# Design review: a minibinder against an *Opisthorchis felineus* BRCT domain-containing protein

The starting design was a 66-residue minibinder, modelled against a BRCT domain-containing protein from *Opisthorchis felineus*.

Target sequence, possibly one domain of the protein: MFLPFFFSDETLLCTLVRSSPLIGYKLLSSRATAGTAHFPLDSVSMKRCTHLVTINPFRRTVNLLRGLLSGVQIVSVDWLKNSAQQGLWLGELSYRPSGLPRSSRVRLLPNLFQKVGCIYVGHSSSPPRRDIIDLLTLGGASTTNRKKVANIVIGERIPETICVKPTWVFDSIVRTRLLPLKPYQLRP

Starting design: MLMEMEWDEKGNFTGLTVDEKALERLKKKIASEENPEKKEDLKEKLEVPLELIEIWKKFKRRRRKQ

Structure prediction before any mutation:
Amino acid sequence: MFLPFFFSDETLLCTLVRSSPLIGYKLLSSRATAGTAHFPLDSVSMKRCTHLVTINPFRRTVNLLRGLLSGVQIVSVDWLKNSAQQGLWLGELSYRPSGLPRSSRVRLLPNLFQKVGCIYVGHSSSPPRRDIIDLLTLGGASTTNRKKVANIVIGERIPETICVKPTWVFDSIVRTRLLPLKPYQLRP
Amino acid sequence: MLMEMEWDEKGNFTGLTVDEKALERLKKKIASEENPEKKEDLKEKLEVPLELIEIWKKFKRRRRKQ
């Protein structure tokens, strides 16, 4: 069953970067415990992010999809609150929201769209075009600003071209597989 | 950026930074939001940082006594 997507503001989105004590500028240790939790007002960058913290895991948002595509750990806000109360990081396992795809399926997402050819994203009022392009790029797609060379068009009707609703992108990510195009086709 | 929490290499909670202007902007956004569902989402987005600030204040007091 596909749940409807909400493209309004996230209830709470916090990114956590755990860092290694690497000199100068980076990332990444599988055992790093130092870090920062960032509370952005708007969209969230997943660059260098290790965790996405959400208050409402039942709302499927663009940032949740970014988190899945980027392979960050998704946890409830209780993880952060309880860790803060203890003054140290707690384990994440018991704070993972139910209903998220399994880790083995999530690892497939960076290649989800790599074989679909070139994609043009039309203008959409919800979500913005740039958010859809970002999701597609994270999922391995090639995108173009030129309608005439696209193999698939999203969110716009163009003659003699496969045109589909943006929900094809979102549902494919949540289901961790490339869904058939036909149910998502826009009528001429 | 609304708020930032920091942890050291041992994983201890060592710092919290708040952008007071950003908090005020969020409060004004909540007051002007007419959609009840969006308004509740924004209220939840405000309440969690405020709760974490209170946790930090209590944590700092314990550290001073030690």

The binder sat on the target through its first strand and second helix. The strand paired backbone to backbone with target Gly35, Ala37 and Phe39, while binder Met5 and Trp7 reached a hydrophobic patch formed by target Phe39, Leu80 and Trp89. Binder Phe13 lay against target Ala84 and Gly87. The helix laid Val48, Leu52 and Ile55 along the target surface from Val77 to Gln85, and its Asp41 and Glu51 formed salt bridges with target Arg59 and Lys81, respectively.

All structures and binding effects were computed, not measured. Each trial was built on and compared with the best design so far, called the template.

## Trial 1: Asp8Trp and Glu37Arg

Asp8Trp with Glu37Arg greatly reduced predicted binding. Binder Asp8 had made a backbone hydrogen bond with target Ala34, while Glu37 had no steady partner. The variant could not be placed reliably. A bulky indole may have disturbed the loop after the strand, though the charge reversal could also have contributed.

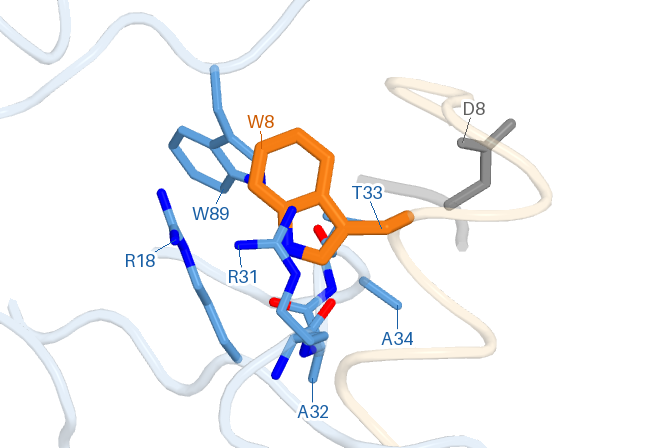
Asp8Trp overlaid near target Thr33, Ala34 and Trp89, with the old side chain gray, the new one orange and target residues blue. Each close-up shows one of several predicted models, with close polar atoms joined by dashes; a bond that most other predictions lack is treated as absent in the text.

## Trial 2: Met5Phe and Leu52Tyr

With Met5Phe and Leu52Tyr, predicted binding fell sharply. Both original side chains had rested on target Phe39 and Leu80, one from the strand and one from the helix. No dependable pose emerged, perhaps because rigid aromatic rings crowded a space that had suited aliphatic chains.

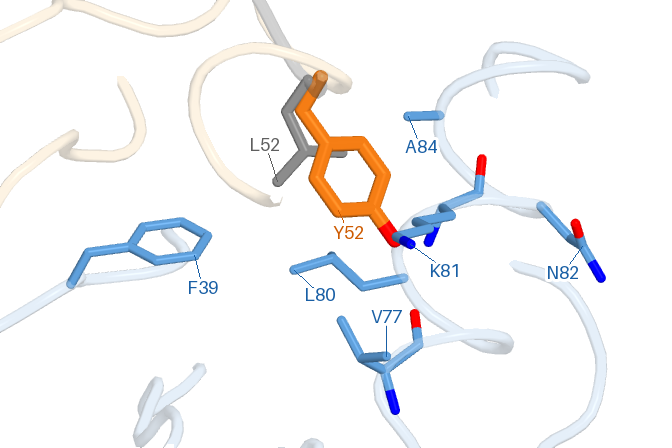
Leu52Tyr overlaid beside target Phe39, Leu80 and Lys81.

## Trial 3: Glu4Asp and Met5Lys

Pairing Glu4Asp with Met5Lys brought a large reduction in predicted binding. Binder Glu4 had hydrogen-bonded to target His38, and Met5 had lain in the hydrophobic patch. The variant's placement was uncertain. Aspartate's shorter reach or the cost of burying lysine's charge could explain the loss.

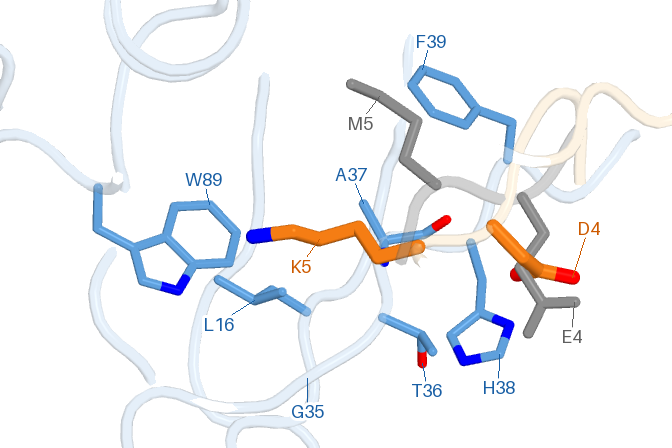
Glu4Asp and Met5Lys overlaid near target Thr36, His38 and Phe39.

## Trial 4: Trp7Met and Gly11Lys

Trp7Met and Gly11Lys left predicted binding much reduced. Binder Trp7 had touched target Ala37, Leu80 and Trp89 and paired with Gly35. The binder now adopted a different pose, with Met7 against target Leu12 and Trp89 and no bond to Gly35. Lys11 gained a backbone hydrogen bond with target Trp89, which glycine had only grazed, but this apparently did not compensate.

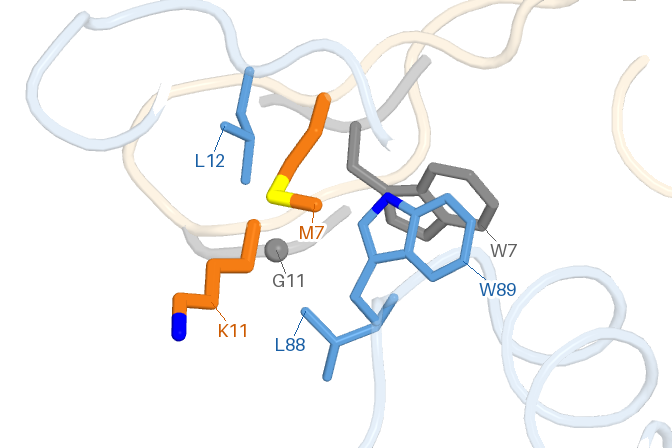
Trp7Met and Gly11Lys overlaid near target Leu12, Leu88 and Trp89.

## Trial 5: Asp41Glu and Lys45Leu

After Asp41Glu and Lys45Leu, predicted binding was essentially unchanged, and neither was kept. Binder residue 41 exchanged its salt bridge with target Arg59 for a hydrogen bond to Ser8. Residue 45 gave up a hydrogen bond to the target Leu41 backbone and packed against Leu12. These trades may have balanced out.

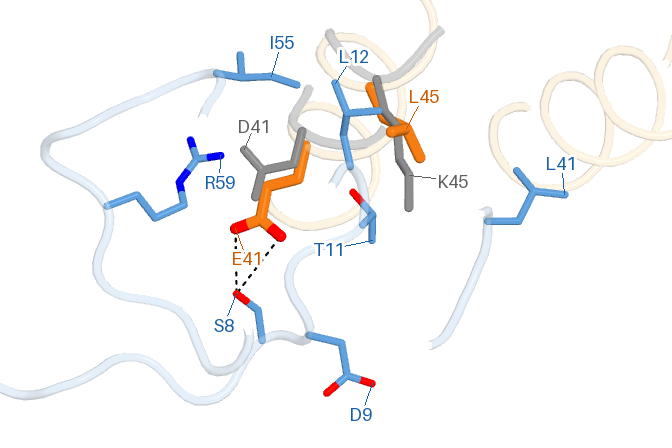
Asp41Glu and Lys45Leu with target Ser8, Leu12, Leu41 and Arg59.

## Trial 6: Asp8Trp and Glu9Asp

Asp8Trp, now with Glu9Asp, strongly reduced predicted binding. The original loop residues had made backbone hydrogen bonds with target Ala34 and Thr33, whereas the variant had no trustworthy pose. The substitution shared with trial 1 was the likelier cause, although it was never tested alone.

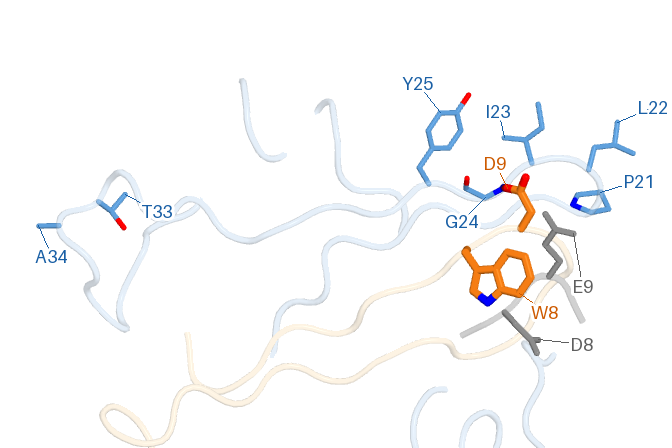
Asp8Trp and Glu9Asp with target Pro21 to Tyr25, Thr33 and Ala34.

## Trial 7: Lys38Leu and Leu52Tyr

With Lys38Leu and Leu52Tyr, predicted binding was greatly reduced, and the pose became uncertain. Binder Lys38 had only brushed target Ser8, but Leu52 had nestled among target Phe39, Leu80 and Lys81. Together with trial 2, this suggested that tyrosine was too large or too polar there.

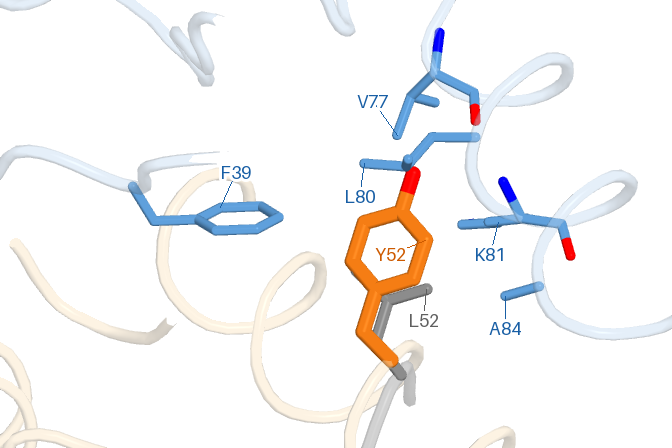
Leu52Tyr overlaid among target Phe39, Val77, Leu80 and Lys81.

## Trial 8: Glu4Ala and Phe13Lys

Glu4Ala plus Phe13Lys produced a steep drop in predicted binding. Alanine could not supply the side-chain hydrogen bond to target His38, and lysine put a charge where a ring had covered target Ala84 and Gly87. Either could have mattered, and there was no reliable complex to inspect.

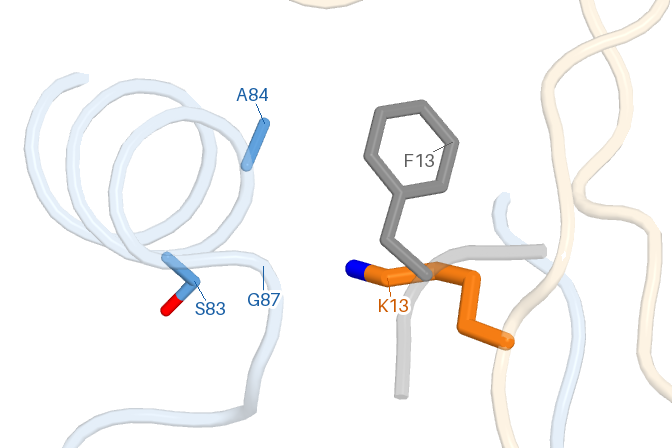
Phe13Lys overlaid beside target Ser83, Ala84 and Gly87.

## Trial 9: Met3Trp and Ile55Thr

Met3Trp and Ile55Thr reduced predicted binding by a wide margin. Binder Met3 had lain on target Phe39, and binder Ile55 on target Ala84 and Gln85. The new contacts could not be trusted, but excess bulk on the strand and lost hydrophobic surface on the helix were both plausible causes.

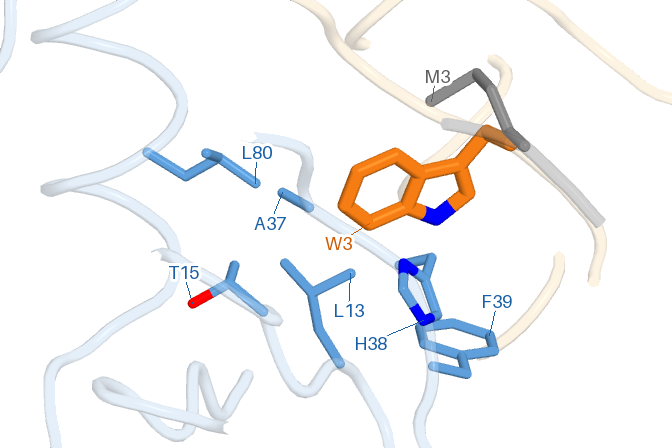
Met3Trp with target Ala37, His38, Phe39 and Leu80.

## Trial 10: Trp7Phe and Pro49Ile

Trp7Phe with Pro49Ile improved predicted binding, and the variant became the template. Binder Phe7 kept the backbone bond to target Gly35 and contact with Ala37 and Trp89, leaving Leu80 and meeting Arg18 and Thr36. Binder Phe13 also reached target Leu88, although some contacts lapsed, including binder Asp8's bond to target Ala34.

Ile49 made no lasting contact where proline had touched target Phe39. The smaller ring at position 7 may have fitted better, or removing proline may have steadied the helix by restoring a backbone hydrogen-bond donor.

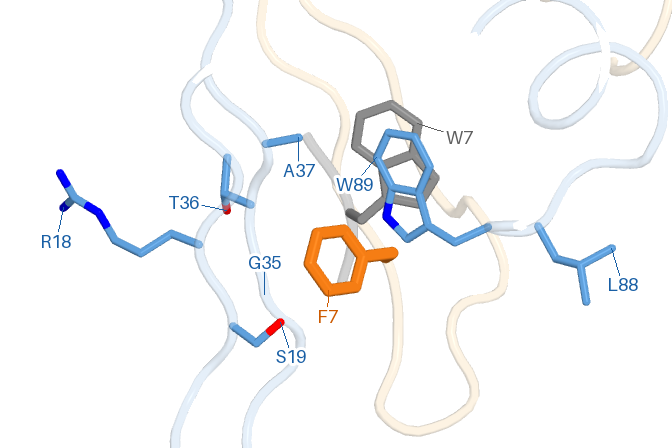
Trp7Phe with target Arg18, Gly35, Thr36, Ala37 and Trp89.

## Trial 11: Met1Ser and Glu44Ala

Met1Ser and Glu44Ala together improved predicted binding, and both were carried forward. Binder Ser1 only skimmed target His38 and Phe39, where methionine had packed. Binder Glu44 had hydrogen-bonded to target Asn56 in the template, while Ala44 rested on target Ile55. A salt bridge also appeared between binder Glu37 and target Arg59. A small, helix-favoring residue may have suited its nonpolar neighbor, but its share of the gain was unknown.

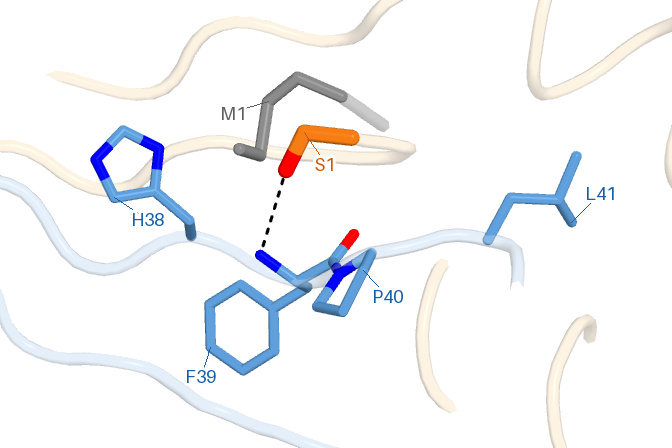
Met1Ser beside target His38, Phe39, Pro40 and Leu41.

## Trial 12: Phe7Leu and Glu51Arg

Following Phe7Leu and Glu51Arg, predicted binding was sharply reduced. Binder Phe7 had contacted target Leu16, Ala34 to Ala37 and Trp89, and Glu51 had paired with target Lys81. No convincing pose remained. Placing arginine beside that lysine probably turned attraction into repulsion, though losing the ring may have added to the cost.

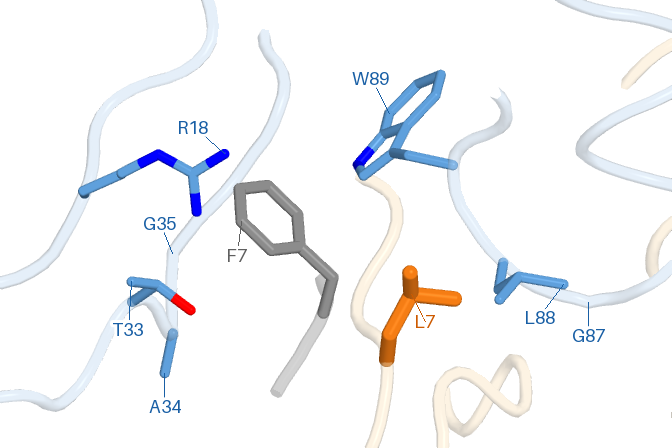
Phe7Leu overlaid near target Ala34, Gly35 and Trp89.

## Trial 13: Leu2Val and Asn12Arg

Leu2Val and Asn12Arg made no appreciable difference to predicted binding, so the template stayed. Binder Val2 preserved the backbone pairing with target Phe39 and contact with Leu41. Arg12 leaned on target Leu88, which asparagine had scarcely reached. Position 2 seemed to matter more for its backbone than its exact side chain.

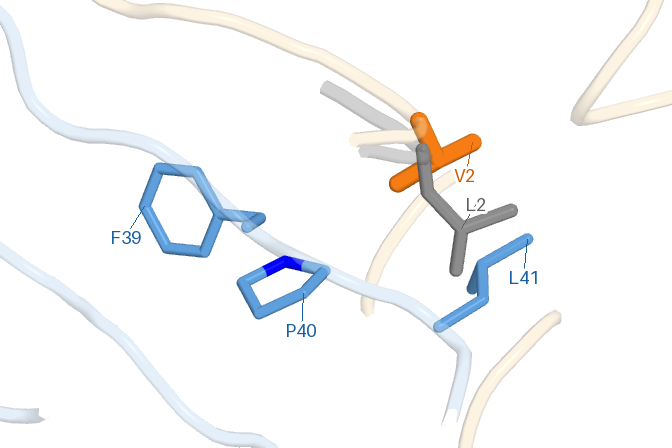
Leu2Val with target Phe39, Pro40 and Leu41.

## Trial 14: Phe7Asn and Asn12Met

With Phe7Asn and Asn12Met, predicted binding stayed about level, and neither was adopted. Binder Asn7 lost most of the ring's packing but kept the backbone bond to target Gly35 and added a hydrogen bond to the Thr33 backbone. Binder Met12 settled on target Leu88, and Met5 reached target Trp89. These gains may have compensated, since a ring at position 7 was dispensable in this pairing.

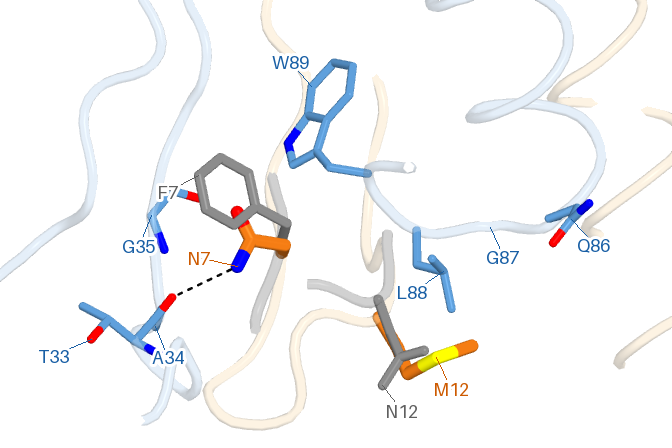
Phe7Asn and Asn12Met with target Thr33, Gly35, Leu88 and Trp89.

## Trial 15: Glu37Ile and Phe59Leu

Glu37Ile and Phe59Leu left predicted binding roughly unchanged and were not retained. Binder residue 37 swapped its salt bridge with target Arg59 for contact with Phe6, while residue 59 still touched target Gly87 but no longer Gln86. Both outlying helix positions appeared tolerant.

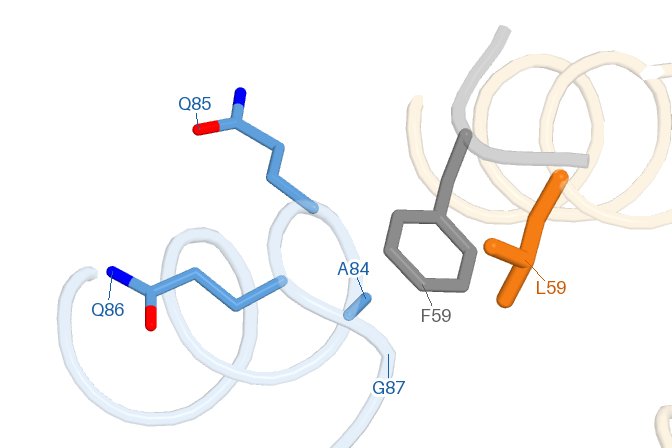
Phe59Leu beside target Ala84 to Gly87.

## Trial 16: Met3Leu and Phe7Trp

Combining Met3Leu with Phe7Trp reduced predicted binding. Binder Leu3 reproduced methionine's contacts with target Phe39. Trp7 kept the backbone bond to target Gly35 but packed only against Ala37 and Trp89, and binder Glu9 lost touch with target Thr33. As in trial 10, phenylalanine seemed the better fit, although neither comparison isolated it.

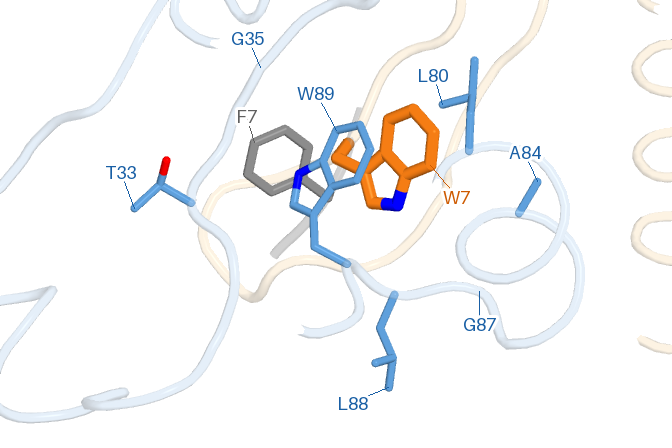
Phe7Trp with target Thr33, Gly35, Leu80 and Trp89.

## Trial 17: Met5Val and Glu37Thr

After Met5Val and Glu37Thr, predicted binding was much the same, and the template stood. Binder Val5 kept the backbone bond to target Ala37 and touched Trp89, consistent with valine's liking for strands. Thr37 lost the salt bridge to target Arg59 without finding another partner, suggesting that the bridge contributed little.

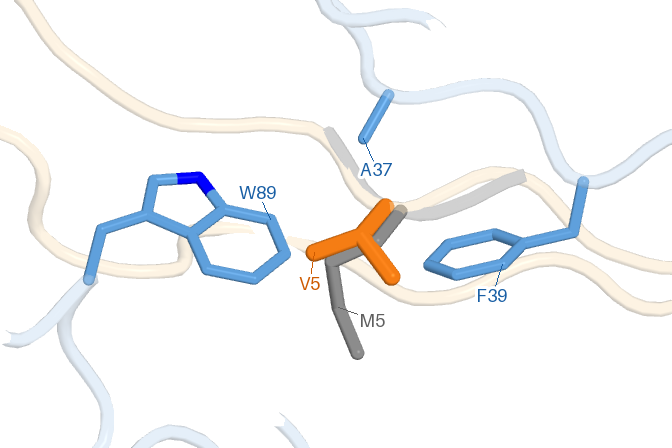
Met5Val with target Ala37, Phe39 and Trp89.

## The final design and what the target wants

The best design came from trial 11 and carried Met1Ser, Trp7Phe, Glu44Ala and Pro49Ile. Its predicted binding was greatly improved over the start, and its interface was modelled with confidence.

Final design: SLMEMEFDEKGNFTGLTVDEKALERLKKKIASEENPEKKEDLKAKLEVILELIEIWKKFKRRRRKQ

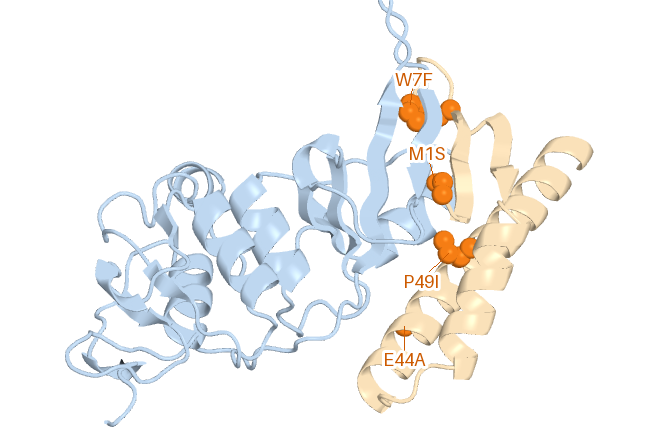
The final complex, with the target pale blue, the binder pale orange and side chains that differ from the start as orange spheres.

The predictions favored a binder strand, residues 2 to 7, paired with target Gly35, Ala37 and Phe39. Because substitutions came in pairs, side-chain preferences remained inferences. Moderate nonpolar residues suited binder positions 2, 3 and 5, and Glu4 suited target His38. At position 7, phenylalanine appeared preferable to tryptophan, and asparagine was tolerated alongside Met12. Binder Phe13 supplied an aromatic cover for the target loop around Gly87.

On the binder helix, the predictions favored aliphatic Val48, Leu52 and Ile55, an acidic residue 51 facing target Lys81, and possibly a small residue 44 and no proline at 49. Binder positions 12, 37, 41, 45 and 59 accepted some variation. The results argued against tryptophan at 3 or 8, lysine at 5 or 13, arginine at 51 and tyrosine at 52, with the warnings on Trp8 and Tyr52 each recurring beside a different partner substitution.